# Mutating a minibinder against a bacterial amidohydrolase-related protein

The target is a bacterial amidohydrolase-related domain-containing protein.

Target sequence: MRAIAERWPIKGFTHYLKQEDDGWLTSDEGAAFFQVAADLGLIASIAGGPQHEPALRQVAERFPSVPILRHHLAGVRAYEPPPHEGLRQVLASVKVPNIYIKFSGFHYCSSVPWGFPYSDTHWVLQALYETYGPYRMCWGSDYPVVRKAMTYQHALEAFRTHCTFVPEQDKTWILGRTLGGLLEKARPIA

Starting binder sequence: QRAKYGRFSPDGSLILVLEDGDVFIYPPDKKVTILSEEPDGNILKITVEAEGQIFEYERNIDDLR

Predicted structure:
Amino acid sequence: MRAIAERWPIKGFTHYLKQEDDGWLTSDEGAAFFQVAADLGLIASIAGGPQHEPALRQVAERFPSVPILRHHLAGVRAYEPPPHEGLRQVLASVKVPNIYIKFSGFHYCSSVPWGFPYSDTHWVLQALYETYGPYRMCWGSDYPVVRKAMTYQHALEAFRTHCTFVPEQDKTWILGRTLGGLLEKARPIA
Amino acid sequence: QRAKYGRFSPDGSLILVLEDGDVFIYPPDKKVTILSEEPDGNILKITVEAEGQIFEYERNIDDLR
């Protein structure tokens, strides 16, 4: 059960980082882990907060063939106080071309997690969109976990209808084409 | 310096991402001076000065409502 939730069935996996950066990502053990992902042509979906961005940039630079998809806006919170260090770290990762942002989990980013459509997050969402662009972003519902907070349709429309700062053509890329392109490049697990 | 993204956050922080990907965040207690605001259709071209540096960025005017 848990292993299935941590891995795509054919072309990728999900890895959950500890809250603290314990050095694993840049350790020999972490390097061996990402070397396997590179050898197999896998997509890496990485869950964890923005405190991990410096280490993830090093991993991404060392393994440039591995797309690293940062789960739930890389853990950015719209209510983070100045100097917005978490946001700064996630924006700075734009320099590393194989880091992607999963445009999902808006209720985790919001100070009002019951407050569909989470308009308080839109300035952060727009900063990420204008920094990364649609070819570096993938929407996801977080299904089935999202049902603790909203329906699947609510999760979809929070992006599709309410992110009015994203042009419709770019929404098409974020909703599917970006991930589709990554999946076509990924090698099947033999 | 030209930024591909700039804005003031709701708490008054200036957030800038330069075209080379460098990121500057000036919290609200830092002195930031708006040197000019030049509309061109639905785009506002903004020049700011912070800590002796000059930045230029654009906003869609609809985003400022």
């Amino acid at each position: 059960m848990r292993a299935i939730a941590e891995r795509w069935p054919i072309k990728g996996f999900t890895h959950y980082l500890k809250q603290e950066d314990d050095g694993w990502l840049t350790s020999d053990e972490g390097a061996a882990f990402f070397q396997v992902a590179a050898d197999l042509g896998l997509i890496a979906s990485i869950a964890g907060g923005p405190q991990h961005e410096p280490a993830l940039r090093q991993v991404a630079e060392r393994f440039p063939s591995v797309p690293i998809l940062r789960h739930h806006l890389a853990g950015v919170r719209a209510y983070e106080p100045p100097p917005h260090e978490g946001l700064r770290q996630v924006l700075a990762s734009v320099k590393v071309p194989n880091i992607y942002i999963k445009f999902s989990g808006f209720h985790y980013c919001s100070s009002v997690p019951w407050g569909f459509p989470y308009s308080d997050t839109h300035w952060v969402l727009q900063a990420l969109y204008e920094t990364y662009g649609p070819y570096r972003m993938c929407w996801g519902s977080d299904y089935p976990v999202v049902r603790k907070a909203m329906t699947y349709q609510h999760a979809l429309e929070a992006f599709r209808t309410h992110c009015t700062f994203v042009p419709e053509q770019d929404k098409t890329w974020i909703l599917g084409r970006t991930l589709g392109g990554l999946l076509e490049k990924a090698r099947p697990i033999a | 310096q030209r930024a591909k993204y700039g804005r003031f956050s709701p708490d008054g922080s200036l957030i800038l991402v330069l075209e080379d990907g460098d990121v500057f965040i000036y919290p609200p207690d830092k002195k930031v001076t708006i040197l000019s605001e030049e509309p061109d259709g639905n785009i506002l071209k903004i020049t700011v000065e912070a800590e002796g540096q000059i930045f230029e960025y654009e906003r869609n005017i609809d985003d400022l409502r």

All structures and outcomes here are computed predictions, and none has been tested by experiment.

## The first strand and positions away from the target

What does Arg7Ser do in the binder's first strand?

It gives a better predicted binder than the starting design and becomes the reference, on which the next mutations are made. Arg7 lies against the target's Trp123, whereas serine makes no lasting contact. Binder Tyr5 and Arg59 now reach target Gln126, while Arg59 loses its salt bridge to target Glu130 and binder Val17 leaves target Leu91. Removing the long, charged side chain may let its neighbours settle more favorably.

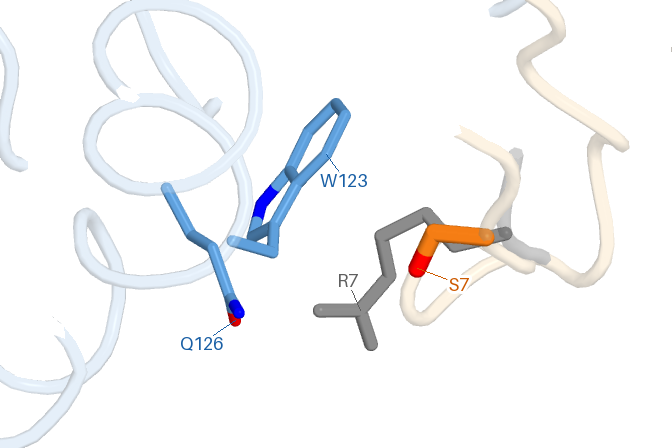
Arg7Ser near target Trp123 and Gln126, with the old side chain in gray, the new one in orange and target residues in blue. In every panel, a dashed line is a polar contact in that particular model; the text counts only contacts that most of the models share.

Does Glu51Asp, in a binder loop, make a difference?

Yes, this design is a better predicted binder, so the reference now carries Arg7Ser/Glu51Asp. The mutation keeps the negative charge and shortens the side chain by one carbon. Neither residue has a steady contact with the target, so the contacts do not explain the gain.

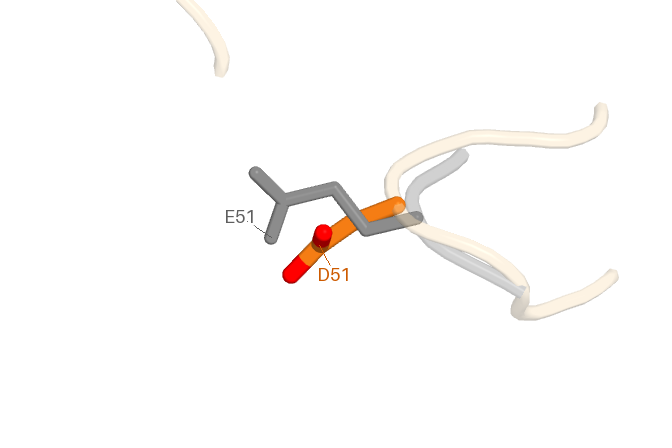
Glu51Asp, with no target residue near enough to be drawn.

How does Tyr5Leu fare in the first strand?

The result is a poorer predicted binder, and the reference stays. Tyr5 rests on Gln126, Ala127 and Glu130 of a target helix, and leucine reaches only the last two. Binder Val17 regains target Leu91 and binder Arg59 regains its salt bridge, but in this setting they apparently do not make up for the broad aromatic ring.

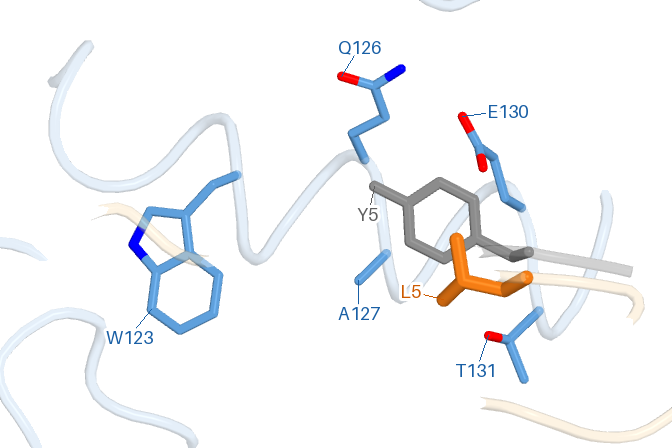
Tyr5Leu beside target Trp123, Gln126, Ala127, Glu130 and Thr131.

What about Ala50Val in the fifth strand?

Predicted binding is about the same, and the mutation is not kept. Neither alanine nor the bulkier valine is in steady contact with the target, which is consistent with so little change.

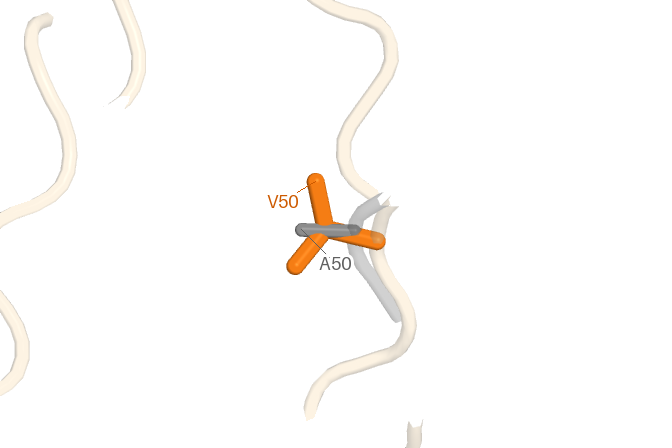
Ala50Val, with no target residue within drawing range.

## Polar contacts and binder loops

What happens with Arg59Ile in the sixth strand?

This makes a far poorer predicted binder. In the reference, Arg59 forms a hydrogen bond with target Gln126, while isoleucine finds no lasting partner. A short, branched hydrocarbon has neither arginine's reach nor its hydrogen-bond donors, which probably accounts for the loss.

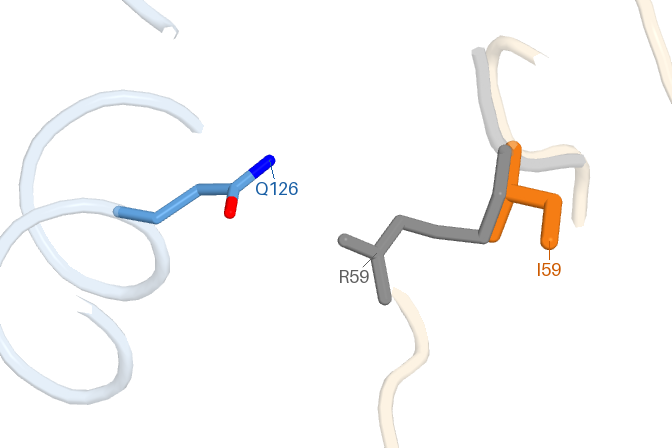
Arg59Ile next to target Gln126.

How does the loop mutation Pro27Leu turn out?

It is a much poorer predicted binder than the reference. Pro27 only grazes Pro82 and Pro83 in a target loop. Leucine sits against both, but the neighbouring binder Pro28 loses its contact with Pro82. Proline restricts the backbone, so the shape of this binder loop may matter more than the extra surface leucine offers.

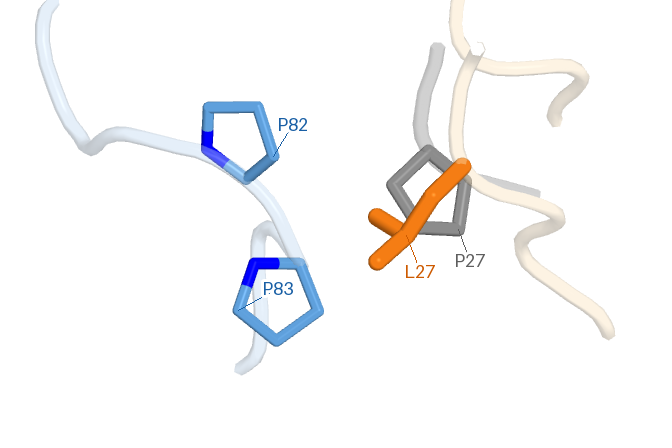
Pro27Leu beside target Pro82 and Pro83.

What follows from Asp22Ser in the third strand?

A poorer predicted binder results, so aspartate stays. Asp22 forms a salt bridge with target Lys95, which the shorter, neutral serine merely brushes. Losing a negative charge near that lysine is a plausible cause.

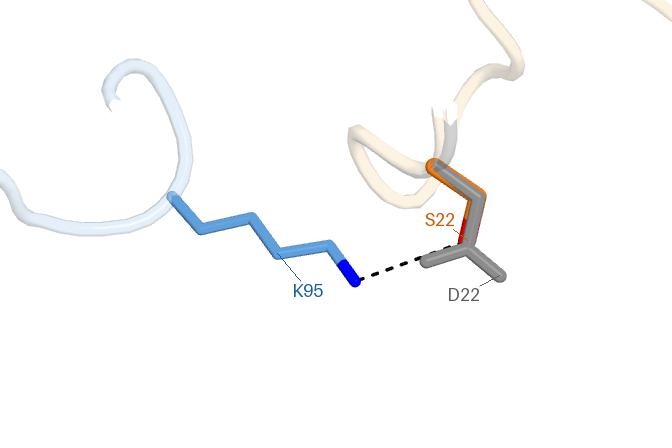
Asp22Ser near target Lys95.

Does Asp63Glu, near the binder's C-terminus, change anything?

It does, making the design a poorer predicted binder. Both acids form a hydrogen bond with target Gln126, and both lie near the like charge of target Glu130. The longer side chain may fit less comfortably, but the unchanged contacts offer no explanation.

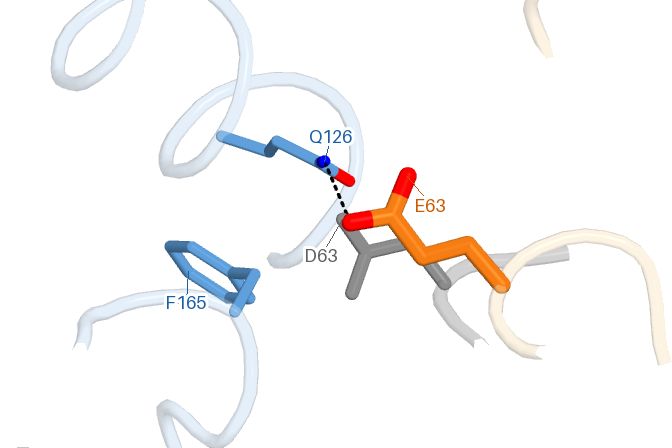
Asp63Glu with target Gln126 and Phe165.

What is the effect of Pro10Ile, in the loop after the first strand?

The design is a far poorer predicted binder. Pro10 lies against target Trp123, and proline rings often pair well with aromatic faces. With isoleucine, the binder cannot be placed reliably, so its new contacts are unknown. The mutation may disturb the ring pairing, the turn of the loop, or both.

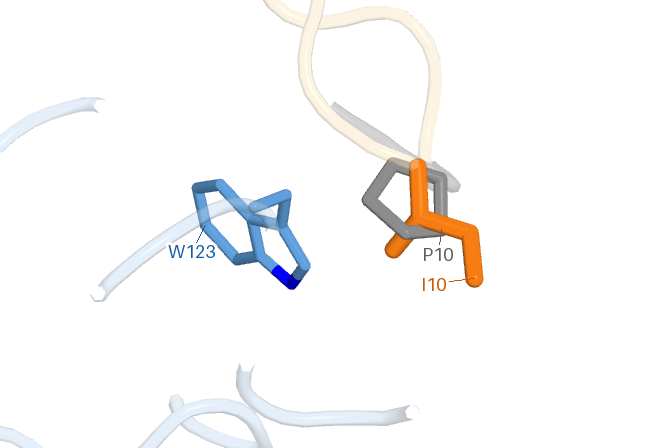
Pro10Ile beside target Trp123.

## The strands facing the target's helices

Where does Val23Asp, in the third strand, lead?

It leads to a much poorer predicted binder. Val23 nestles against Arg88, Leu91 and Ala92 on a target helix, and the aspartate design has no dependable bound position. Although Arg88 offers an opposite charge, pressing a carboxylate against leucine and alanine probably costs more than such a pairing could return.

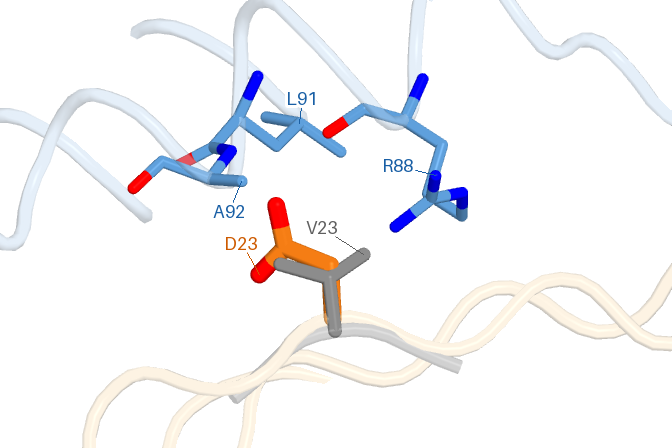
Val23Asp laid onto the reference pose, with target Arg88, Leu91 and Ala92.

How does Tyr5Lys compare with the reference?

Lysine makes it a far poorer predicted binder. Of tyrosine's partners on the target, Gln126 and Ala127 are lost and Glu130 remains. Binder Lys4 also lets go of target Thr131, and binder Asp63 loses its hydrogen bond to Gln126, although the salt bridge from binder Arg59 to Glu130 returns. Since leucine does less harm here, the position seems to prefer an uncharged side chain that can cover Ala127.

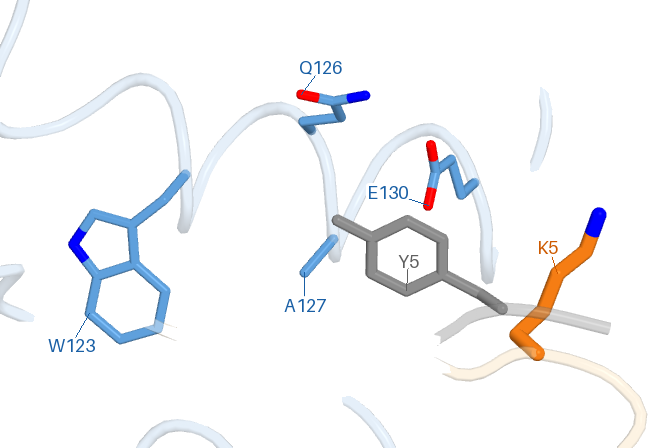
Tyr5Lys near target Trp123, Gln126, Ala127 and Glu130.

What comes of Ile25His in the third strand?

The outcome is a much poorer predicted binder. Ile25 fits against target His84 and Arg88, whereas with histidine the binder's placement becomes uncertain. A flat, polar ring may be a poor substitute for a branched, nonpolar side chain that suits both the strand and this patch.

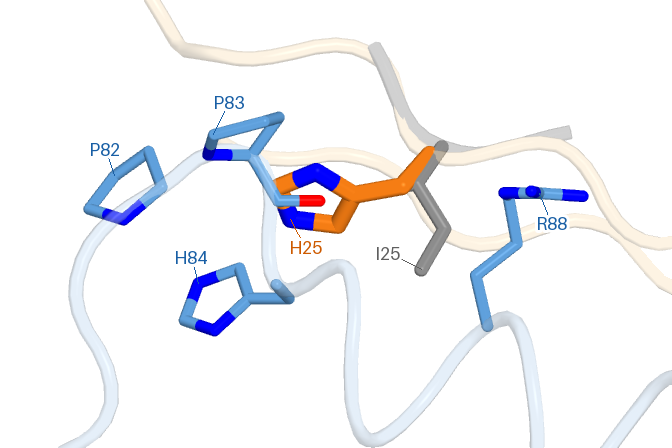
Ile25His overlaid on the reference pose, with target Pro82, Pro83, His84 and Arg88.

What do Ser9Phe/Ser13Ile/Ile25Val do together?

They produce a far poorer predicted binder. In the reference, Ser9 meets target Trp123, Ser13 skims target Pro82 and His84, and Ile25 rests on target His84 and Arg88. No trustworthy arrangement emerges for the new design. Enlarging both serines could crowd the interface, and valine could leave a gap, but no single mutation can be blamed.

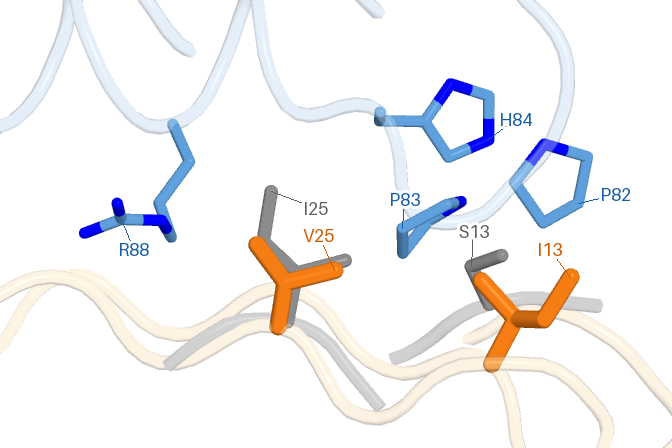
Ile25Val and Ser13Ile laid onto the reference pose, near target Pro82, Pro83, His84 and Arg88.

And Lys4Arg/Tyr5Leu/Ser7Met, all in the first strand?

This design is a better predicted binder and becomes the reference, with Glu51Asp retained. Like lysine, Arg4 lies against target Thr131 and forms a hydrogen bond to its backbone. Leu5 keeps target Ala127 and Glu130 but gives up Gln126. Met7 reaches target Trp123 and Ala127, where serine has no steady contact. Binder Val17 returns to target Leu91, and binder Arg59 again pairs with Glu130.

Tyr5Leu alone restores those last two contacts too, yet is unfavorable, so the gain appears to need one or both of the other mutations. Flexible, uncharged methionine may fill the space beside Leu5, though no design isolates its contribution.

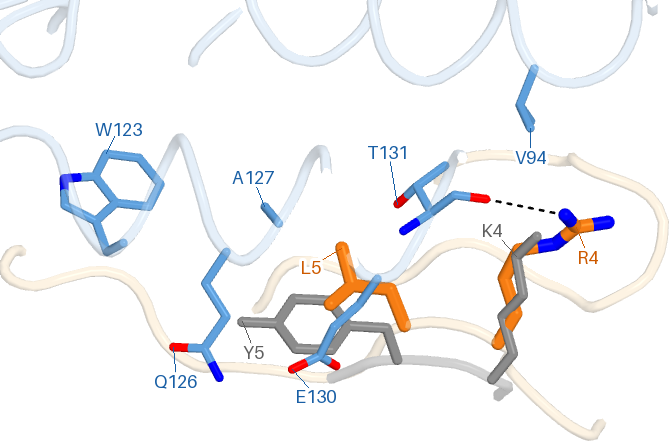
Tyr5Leu and Lys4Arg with target Val94, Trp123, Gln126, Ala127, Glu130 and Thr131.

How does this reference respond to Arg4His/Met7Ile/Gly21Glu?

It becomes a much poorer predicted binder, and the mutations are dropped. Beforehand, Arg4 holds target Thr131, Met7 covers target Trp123 and Ala127, and Gly21 lies just within reach of target Ala92, Val94 and Lys95. Afterwards the complex is too uncertain to assign contacts. Histidine and isoleucine may lack the reach, or glutamate may not fit where glycine does, but these effects cannot be separated.

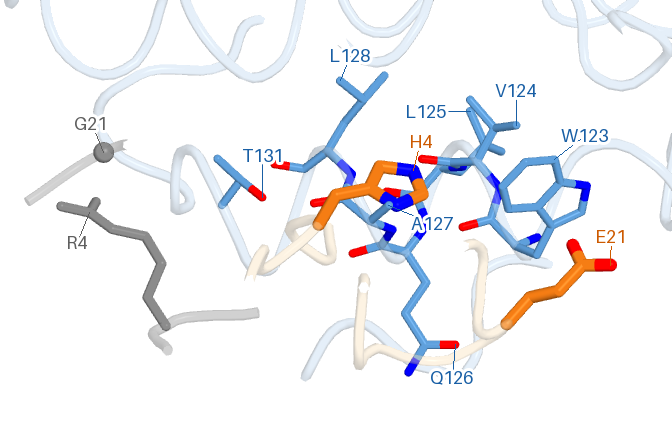
Arg4His and Gly21Glu overlaid on the reference pose, with target residues including Trp123, Ala127 and Thr131.

## The salt bridges

What does Arg59Phe do to the design?

It leaves a far poorer predicted binder. Arg59 now forms a salt bridge with target Glu130, and phenylalanine makes no lasting contact in its place. Together with Arg59Ile, this suggests that the position needs a long, polar side chain, whether its partner on the target is Gln126 or Glu130.

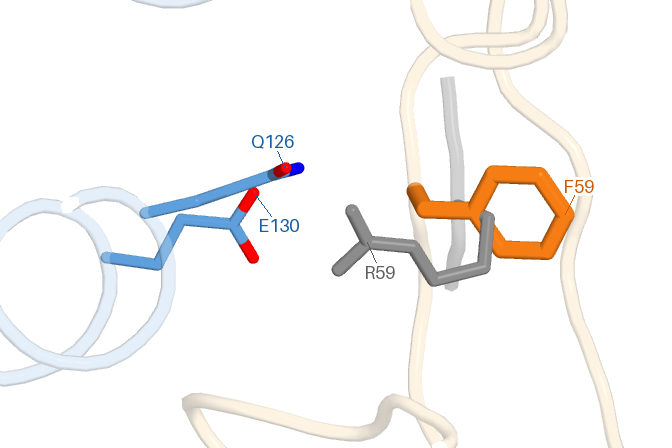
Arg59Phe beside target Gln126 and Glu130.

How does Asp22Glu fare?

The design is neither a better nor a poorer predicted binder, and the reference keeps aspartate. Glutamate loses the salt bridge to target Lys95 and has no steady contact of its own. Since neutral serine is unfavorable here, a negative charge in the vicinity may matter more than a fixed ion pair.

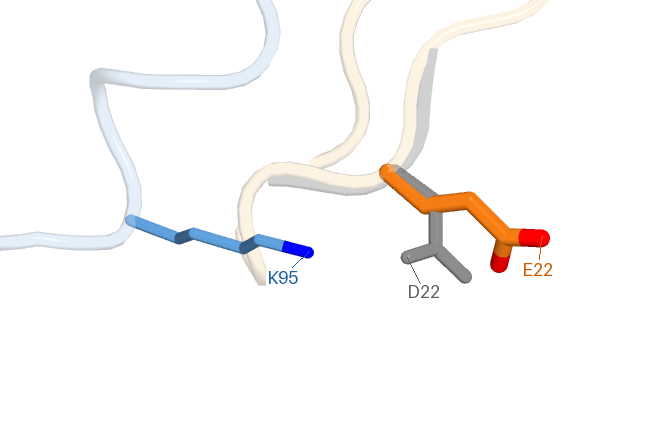
Asp22Glu near target Lys95.

## The whole interface

The best design overall comes from Lys4Arg/Tyr5Leu/Ser7Met. Relative to the start it carries Lys4Arg/Tyr5Leu/Arg7Met/Glu51Asp, and it is a far better predicted binder, with a confidently modelled interface.

Final binder sequence: QRARLGMFSPDGSLILVLEDGDVFIYPPDKKVTILSEEPDGNILKITVEADGQIFEYERNIDDLR

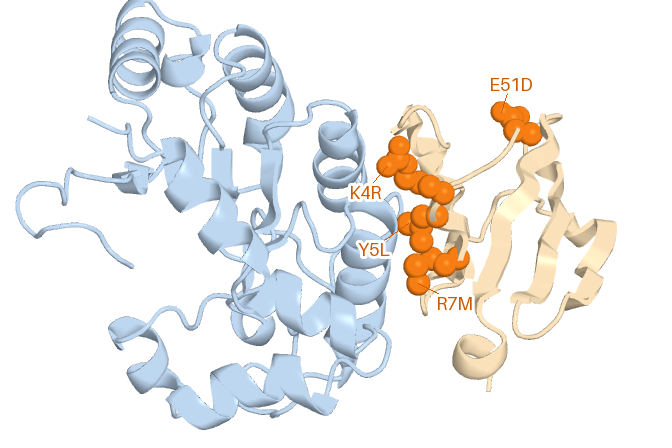
The final complex, with the target in pale blue, the binder in pale orange and side chains that differ from the start as orange spheres.

What does this target want from a binder?

Along the target helix from Trp123 to Thr131, the predictions favor binder Arg4, Leu5 and Met7 as a set, combining a backbone hydrogen bond with nonpolar cover for Ala127 and Trp123. They also favor binder Pro10 against Trp123, Arg59 within reach of Gln126 or Glu130, and aspartate over glutamate at binder position 63.

Along the target stretch from Pro82 to Lys95, they favor branched, nonpolar side chains at binder positions 23 and 25, proline at 27 and either acid at 22. Away from the interface, binder Asp51 helps for reasons the contacts do not reveal.

The predictions argue against lysine at binder position 5, polar replacements at 23 or 25, hydrophobic replacements for Arg59, and exchanging Pro10 or Pro27 for larger aliphatic residues. Enlarging binder Ser9, Ser13 or Gly21 also calls for caution, although that evidence comes only from combined mutations.